Researcher: The target is the Mu-like prophage FluMu N-terminal domain-containing protein from Thalassospira: MKSQMIIAGLIRRSGTSKKTGNQYDFWTATVLNKPIIQGVTAAAHGFDASEMSCDPAVAMTLRDSKFPVTCDAQLRLDRDNKAIIEVATPTTQKAVAA

The starting nanobody, numbered sequentially, is: QVQLQESGGGLVEAGGSLRLSCLGSGLTISNYLMGWFRQAPGKEREFVASIDSYDGSTNYADSVKGRFTISRDNAKNTVYLQMSSLKPEDTAVYYCAGFSFNGFNVWGQGTQVTVSS

Structure prediction before any mutation:
């Protein structure tokens, strides 16, 4: 499944749990979306932002990009039907104007 | 409340055409990555076509490129799959789905397409 998306950043979280001593190491992407005016959201301007899981290869591909970056993304669903970014390829290297 | 309802399935001879429709209720389909998927008996559900909420870009599985066209009518809140040059291997239940990047997914109940030789 493919989609265009605007990726505003990539965040790696790693460390050791104080409760279990287990290590964790994973990546998330901040994705900019058109706001959905629904329910208690009565108005919106600009972008909404969401976090999506991504494979570490996405972070390697985009590490030198100017963020935010517009990408062609290849997605898969995890077992909870959440979208995961498998591959992201820049389509245009544009900065969002400040 | 949030619902996708497929229609337009049926029996058709090889080489024929069908148009599937997917009507959205309780969601605005232009805000979602909308897609068609299909599942033949004993097989996994496979991707057929998608239309992007970002700019309306379309994508197709290689097996249907040049034969199938996805489109969207926002005024009717409906996604279409125009199928032409149908083959027996296109026989499946066809599902409409909508995806948001916040993990929300909605699936229709499916419509049967049967292509006879």
């Amino acid at each position: 499944m493919k989609s265009q998306m605007i990726i505003a950043g990539l965040i790696r979280r790693s460390g050791t749990s104080k409760k279990t001593g287990n290590q964790y190491d994973f990546w998330t992407a901040t994705v900019l979306n058109k706001p959905i005016i629904q329910g208690v959201t009565a108005a919106a301007h600009g972008f909404d932002a969401s976090e999506m899981s991504c494979d570490p290869a996405v972070a390697m591909t985009l590490r030198d990009s100017k963020f935010p970056v517009t990408c062609d993304a290849q997605l898969r669903l995890d077992r909870d039907n959440k979208a995961i970014i498998e591959v992201a390829t820049p389509t245009t290297q544009k900065a969002v104007a400040a | 409340q949030v619902q996708l309802q497929e229609s337009g399935g049926g029996l058709v001879e090889a080489g024929g055409s069908l148009r599937l429709s997917c009507l959205g209720s309780g969601l605005t389909i232009s805000n979602y990555l909308m897609g068609w998927f299909r599942q033949a008996p004993g097989k996994e559900r496979e991707f057929v076509a998608s239309i992007d909420s970002y700019d309306g870009s379309t994508n197709y599985a290689d097996s249907v490129k040049g034969r199938f066209t996805i489109s969207r009518d926002n005024a009717k809140n409906t996604v279409y799959l125009q199928m032409s040059s149908l083959k027996p291997e296109d026989t499946a239940v066809y599902y409409c789905a909508g995806f948001s990047f916040n993990g929300f997914n909605v699936w229709g109940q499916g419509t049967q397409v049967t292509v006879s030789s």

Modeller: Every structure and binding outcome here is a prediction, not a measurement.

Researcher: The first trial makes Y32H in the binder's CDR1, with N102S and N105T in CDR3. The starting design, our reference, has no reliable pose to show their contacts. Is binding tightened or loosened?

Modeller: Loosened, by the look of the prediction. The binder's placement stays uncertain, so contacts cannot explain why.

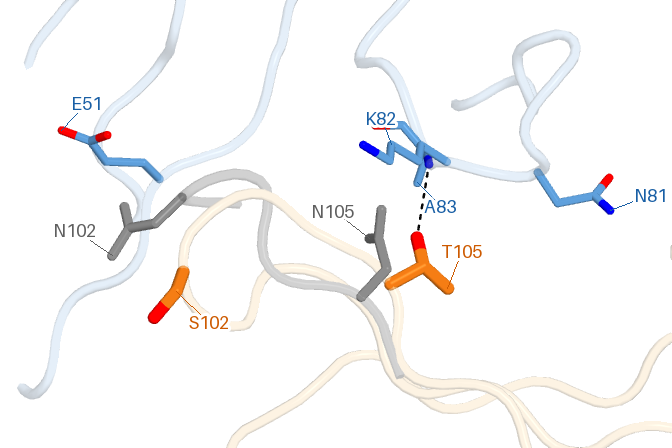
N102S and N105T near target E51, N81, K82 and A83, with the old binder overlaid on the new pose (old side chains gray, new orange, target blue). Dashes in these pictures mark polar contacts in a single prediction; the discussion ignores those that don't recur across predictions.

Researcher: What's the verdict on D55T, which removes a charge from CDR2?

Modeller: Neutral. Predicted binding is about unchanged, and there is still no dependable pose.

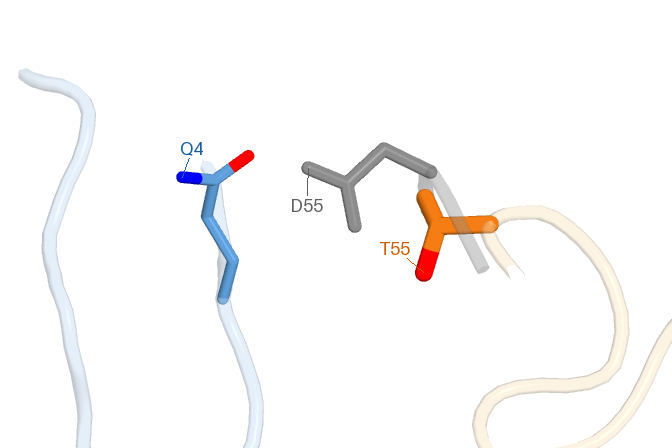
D55T near target Q4.

Researcher: Do N31E in CDR1 and D52Y in CDR2, whose contacts are likewise unknown, compromise recognition?

Modeller: Yes, predicted recognition suffers. Without a settled pose, the cause is unclear.

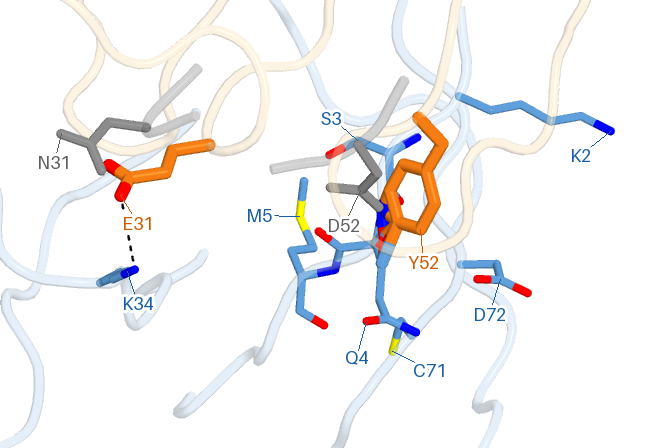
D52Y and N31E near target K2, S3, Q4 and K34.

Researcher: S100Y replaces a small CDR3 residue with an aromatic one. Does it retain, exceed or fall short of the reference's binding?

Modeller: It far exceeds it in the prediction and becomes the reference. A defined pose appears, with Y100 against target N33 and I36, hydrogen bonding to D48 and the backbone of K34. Tyrosine probably anchors the loop by offering both a broad ring and a hydroxyl that reaches further than serine's.

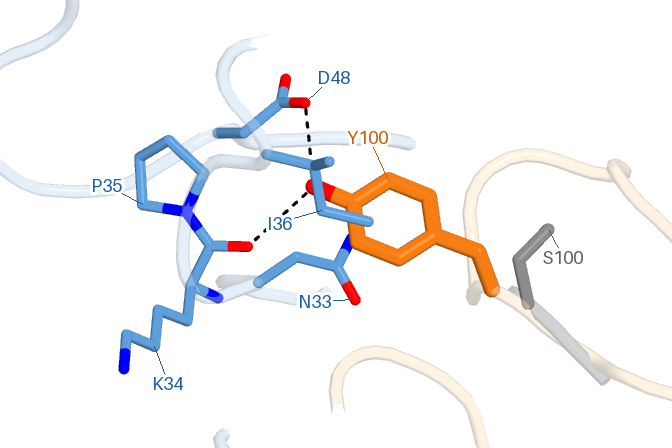
S100Y near target N33, K34, I36 and D48.

Researcher: The binder's L33, in CDR1, now rests against target M1 and S3. Is L33S an improvement?

Modeller: No, a large predicted step backward, and the pose becomes uncertain. Serine is probably too small and polar to cover the target's N-terminal methionine.

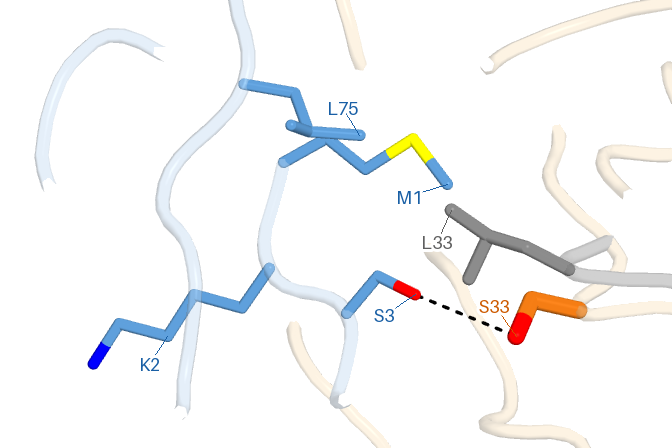
L33S near target M1, S3 and L75.

Researcher: Next are L33Y, Y54H and F99L. Y54 in CDR2 hydrogen bonds to target Q4, and F99 in CDR3 touches target M1, L77 and A83. Is binding tightened or loosened?

Modeller: Greatly loosened, the prediction suggests, with no trustworthy pose. Shrinking F99 may uncover that nonpolar patch, but any of the three could be responsible.

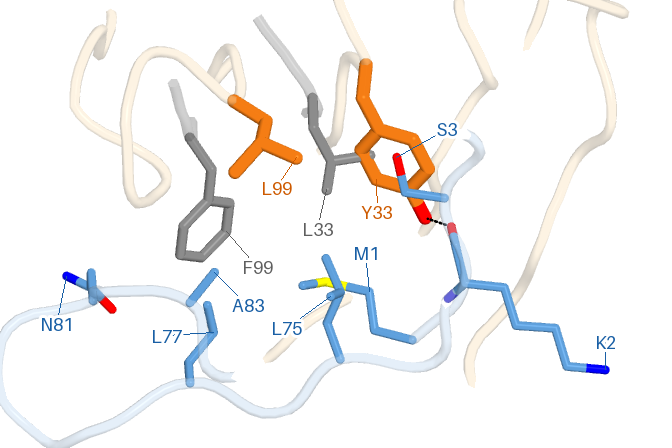
L33Y and F99L near target M1, S3, L75 and L77.

Researcher: What's the verdict on S53W, D55N and F101P? The binder's S53 and D55 have no stable partners. F101 touches target S3, M5, V31, M52 and L75, and its backbone bonds to N33.

Modeller: Favourable: predicted binding improves, and all three enter the reference. W53 lies against target L32, N33, K34 and F47, N55 hydrogen bonds to Q4, and P101 touches V31, N33 and M52. The binder's framework R45 gains a bond to target N81, while Y100 loses its bond to D48. Tryptophan's added surface and proline's rigidity may outweigh the lost contacts, though neither is tested alone.

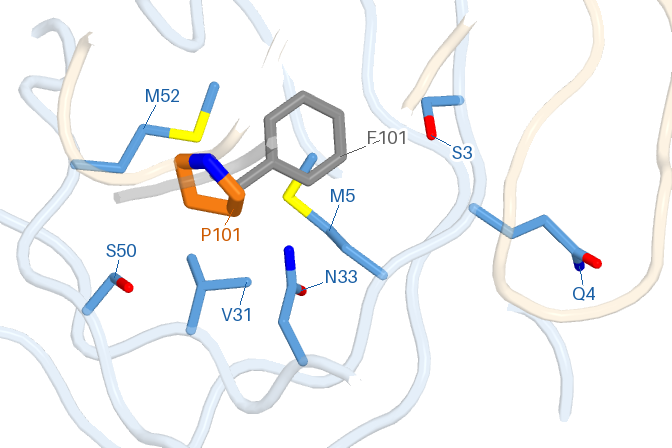
F101P near target M5, V31, N33 and M52.

Researcher: Now S50G, D52G and Y54N, all in CDR2. S50 and D52 hydrogen bond to the target backbone at K2 and Q4 respectively, and Y54 touches target I6 and T70. Is recognition compromised?

Modeller: No, predicted recognition improves, making this the reference. The glycines contribute little contact, and N54 meets target Q4. However, W53 now forms a backbone hydrogen bond to target S3 and lies against M5. Removing side chains plausibly lets the loop settle closer to the target's first strand.

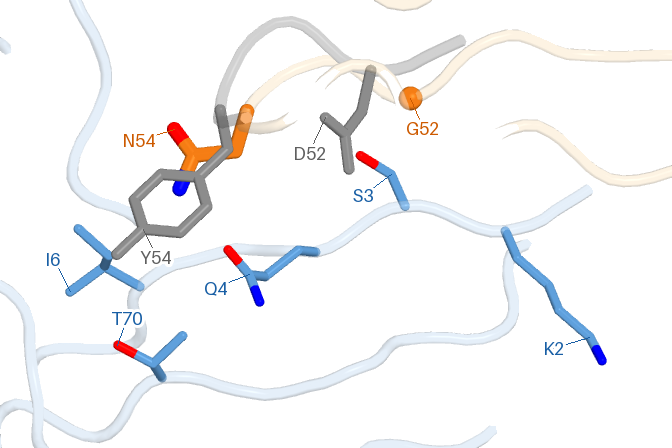
Y54N and D52G near target S3, Q4, I6 and T70.

Researcher: How does a variant with N55D, F99Q and G103I compare? N55 touches target Q4, F99 covers target M1 and L77, and G103 in CDR3 grazes target K82.

Modeller: It falls far short in predicted binding, and its placement is unreliable. Polar glutamine seems ill suited to methionine and leucine, although the new charge or isoleucine's bulk could also matter.

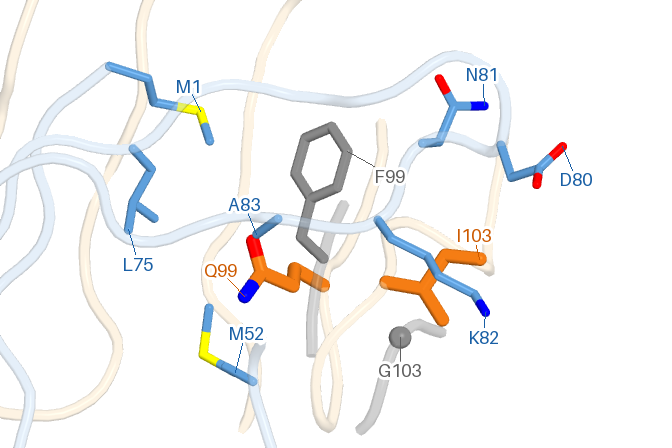
F99Q and G103I near target M1, L75 and K82.

Researcher: Is L33K with F99L and P101K an improvement? L33 and F99 share target M1, while P101 sits against target V31, N33 and M52.

Modeller: No, a large step backward in the prediction. K33 hydrogen bonds to target S3 and the Q4 backbone, and K101 forms a salt bridge with target D48. But the pose shifts, L99 makes only glancing contact, and W53 loses its backbone bond. The new polar links apparently cannot replace the nonpolar fit.

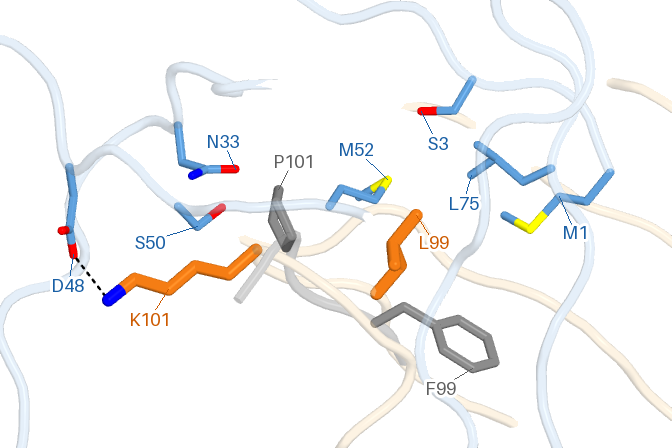
P101K and F99L near target M1, N33, D48 and M52.

Researcher: Take W53S and Y100R. W53 holds target S3 and M5, while Y100 touches target I36 and bonds to N33 and the K34 backbone. Tightened or loosened?

Modeller: Much loosened, going by the model. R100 keeps the I36 and K34 contacts but loses N33. S53 has no lasting partner, and its neighbours release target Q4. Losing tryptophan's bulk may unseat CDR2, though the substitutions' effects cannot be separated.

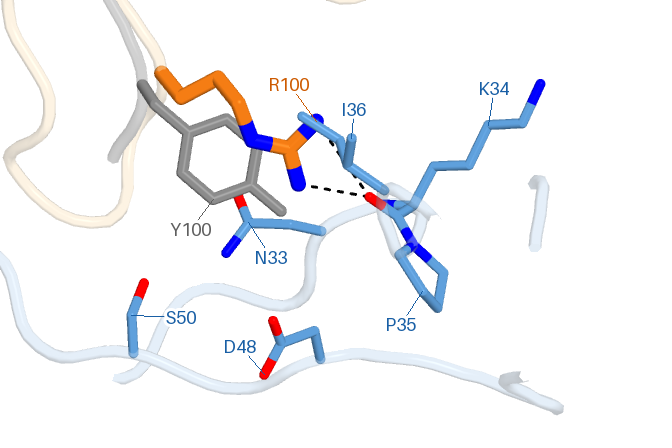
Y100R near target N33, K34, I36 and D48.

Researcher: What's the verdict on Y100R with G52R and N59S? G52 skims target K2 and S3. N59, in CDR2, touches target M1 and K2 and bonds to the K2 backbone.

Modeller: Strongly unfavourable, with weaker predicted binding and no credible pose. Arginine at 52 may crowd the strand, and serine may be too short to keep the backbone bond.

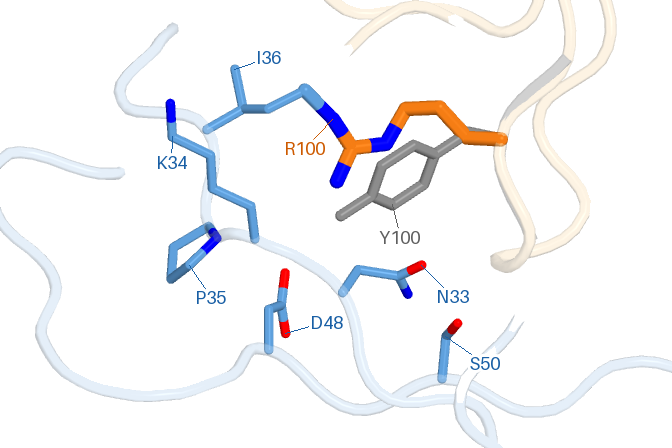
Y100R near target N33, K34, P35 and I36.

Researcher: The binder's N31 and Y100 both touch target I36. Do N31E and Y100E compromise recognition?

Modeller: Yes, severely in the prediction, and the pose is no longer defined. Two carboxylates probably make poor cover for isoleucine, and target D48 could repel one at position 100.

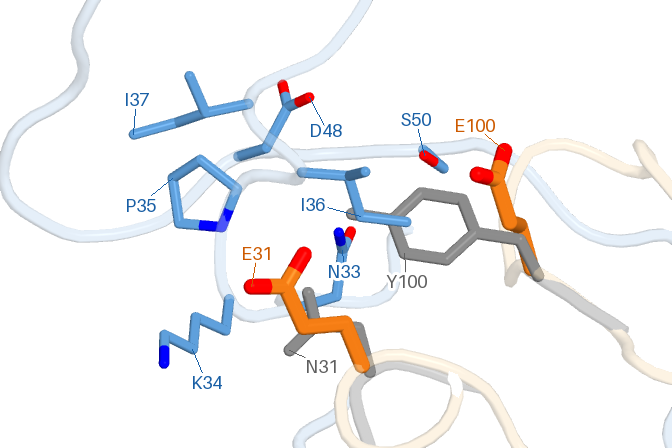
Y100E and N31E near target K34, I36 and D48.

Researcher: Consider N55S, P101F and G103N. N55 meets target Q4, P101 meets V31, N33 and M52, and G103 brushes K82. Does this match the reference?

Modeller: It falls well short in computed binding. S55 loses Q4, N103 only skims target D80 to K82, and F101 lies against target D48, A49 and S50, away from its earlier nonpolar site. W53 loses its backbone bond too. The ring may no longer fit alongside the remodelled CDR2.

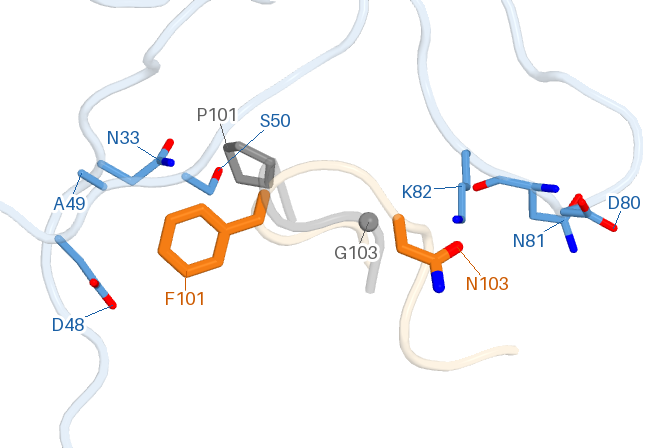
P101F and G103N near target D48, S50, N81 and K82.

Researcher: Are G26D, W53Y and F99L an improvement? The backbone of G26, in CDR1, bonds to target Q38. W53 engages target S3 and M5, and F99 covers M1 and L77.

Modeller: No, predicted binding takes a large step back. D26 loses Q38, Y53 hardly reaches S3, and L99 keeps M1 but not L77. The smaller side chains at 53 and 99 seem to leave nonpolar surface uncovered.

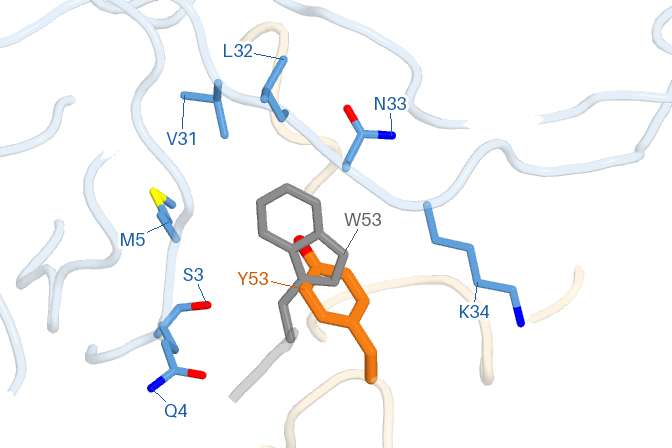
W53Y near target S3, Q4 and M5.

Researcher: With L33Y and N54V, is binding tightened or loosened? L33 currently touches target M1, and N54 target Q4.

Modeller: Tightened, according to the prediction, and both join the reference. Y33 spans target M1, S3 and L75, V54 extends along Q4, M5 and I6, and the binder's framework F37 gains M1. Broader nonpolar coverage is the likely reason, though the pair shares the credit. L33Y was also in an earlier losing combination, so context seems to matter.

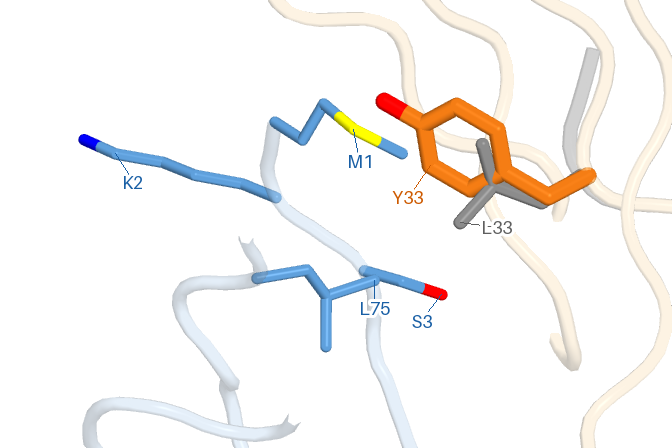
L33Y near target M1, S3 and L75.

Researcher: What's the verdict on G26S, Y33T and Y100F? G26 bonds to target Q38, Y33 has the contacts just described, and Y100 touches target N33 and I36 and bonds to the K34 backbone.

Modeller: Very unfavourable for predicted binding, leaving the pose in doubt. Threonine offers less surface and phenylalanine lacks the hydroxyl. Either might matter, as might losing glycine's flexibility.

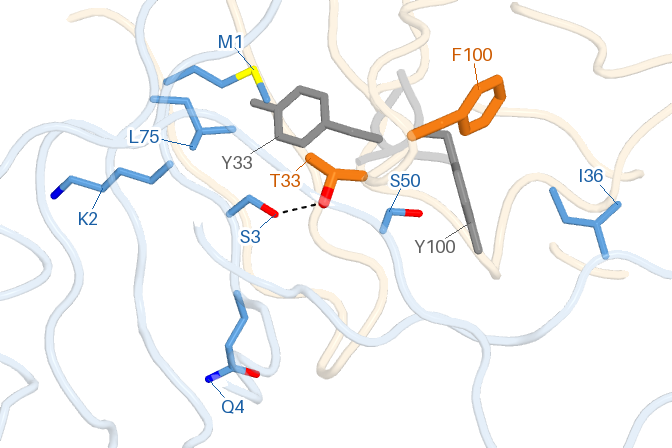
Y33T and Y100F near target M1, S3, I36 and L75.

Researcher: Do N31Y, N59M and Y100W compromise recognition? N31 touches target K34 and I36, while N59 and Y100 bond to the target backbone at K2 and K34 respectively.

Modeller: Yes, predicted recognition drops sharply, and no convincing pose remains. Methionine cannot reproduce asparagine's hydrogen bonding, and two enlarged side chains may crowd the target's loop around I36.

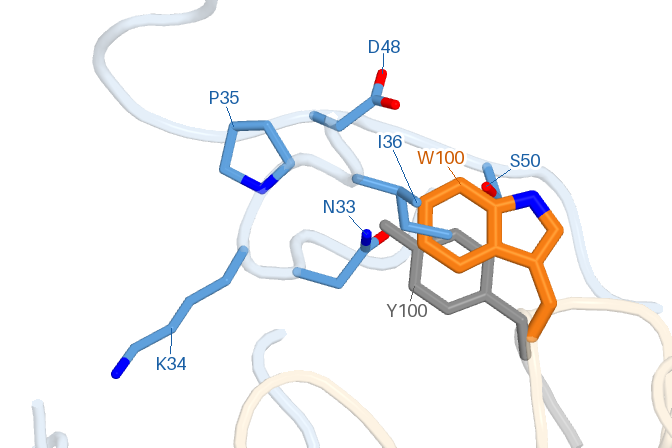
Y100W near target N33, K34, I36 and D48.

Researcher: Y33L, V54Y and P101F restore starting residues. Y33 covers target M1, S3 and L75, V54 lines Q4 to I6, and P101 touches V31 and N33. How does this compare with the reference?

Modeller: It falls far short in the prediction. L33 loses L75 and Y54 loses M5. F101 takes up target M5, V31, M52 and L75, while W53 gives up S3 and M5. The phenylalanine and tryptophan appear to compete for one site, though the other reversions may contribute.

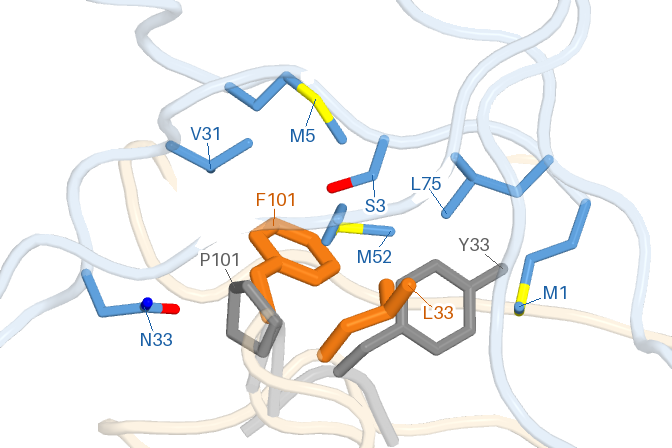
P101F and Y33L near target M1, M5, M52 and L75.

Researcher: Which design is best overall?

Modeller: The reference carrying L33Y, S50G, D52G, S53W, Y54V, D55N, S100Y and F101P. Its modelled interface is confident, and its predicted binding far exceeds that of the start: QVQLQESGGGLVEAGGSLRLSCLGSGLTISNYYMGWFRQAPGKEREFVAGIGWVNGSTNYADSVKGRFTISRDNAKNTVYLQMSSLKPEDTAVYYCAGFYPNGFNVWGQGTQVTVSS

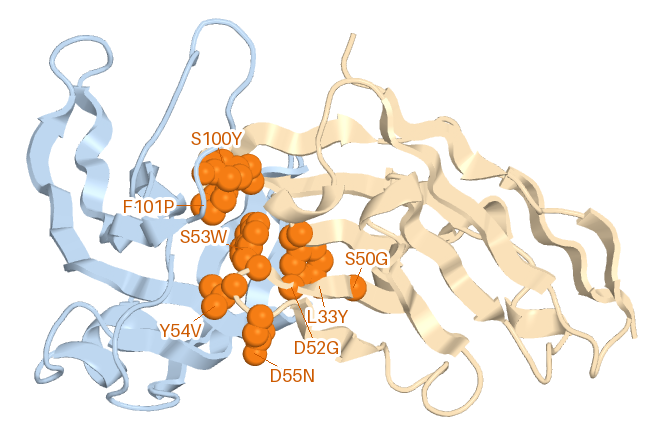
The final complex, with the target pale blue, the binder pale orange and side chains that differ from the start as orange spheres.

Researcher: What does this target want from a binder?

Modeller: The predictions favour aromatic cover for its nonpolar strand residues. The binder's Y33 and F99, helped by framework F37, F47 and W107, cover target M1, L75 and L77. W53 lies against target M5, M52 and L75, with compact V54 and P101 and the glycines at 50 and 52 apparently leaving it room.

They also favour hydrogen bonds to the target's backbone: N59 to K2, W53 to S3, Y100 to K34, and N105 to D80 and N81. Tyrosine at 100, which also covers target I36, gives the clearest single gain.

They disfavour serine at 33 and, with less certainty because the substitutions come in groups, smaller residues at 53 or 99, charges at 33, 100 or 101, and a ring at 101 competing with W53.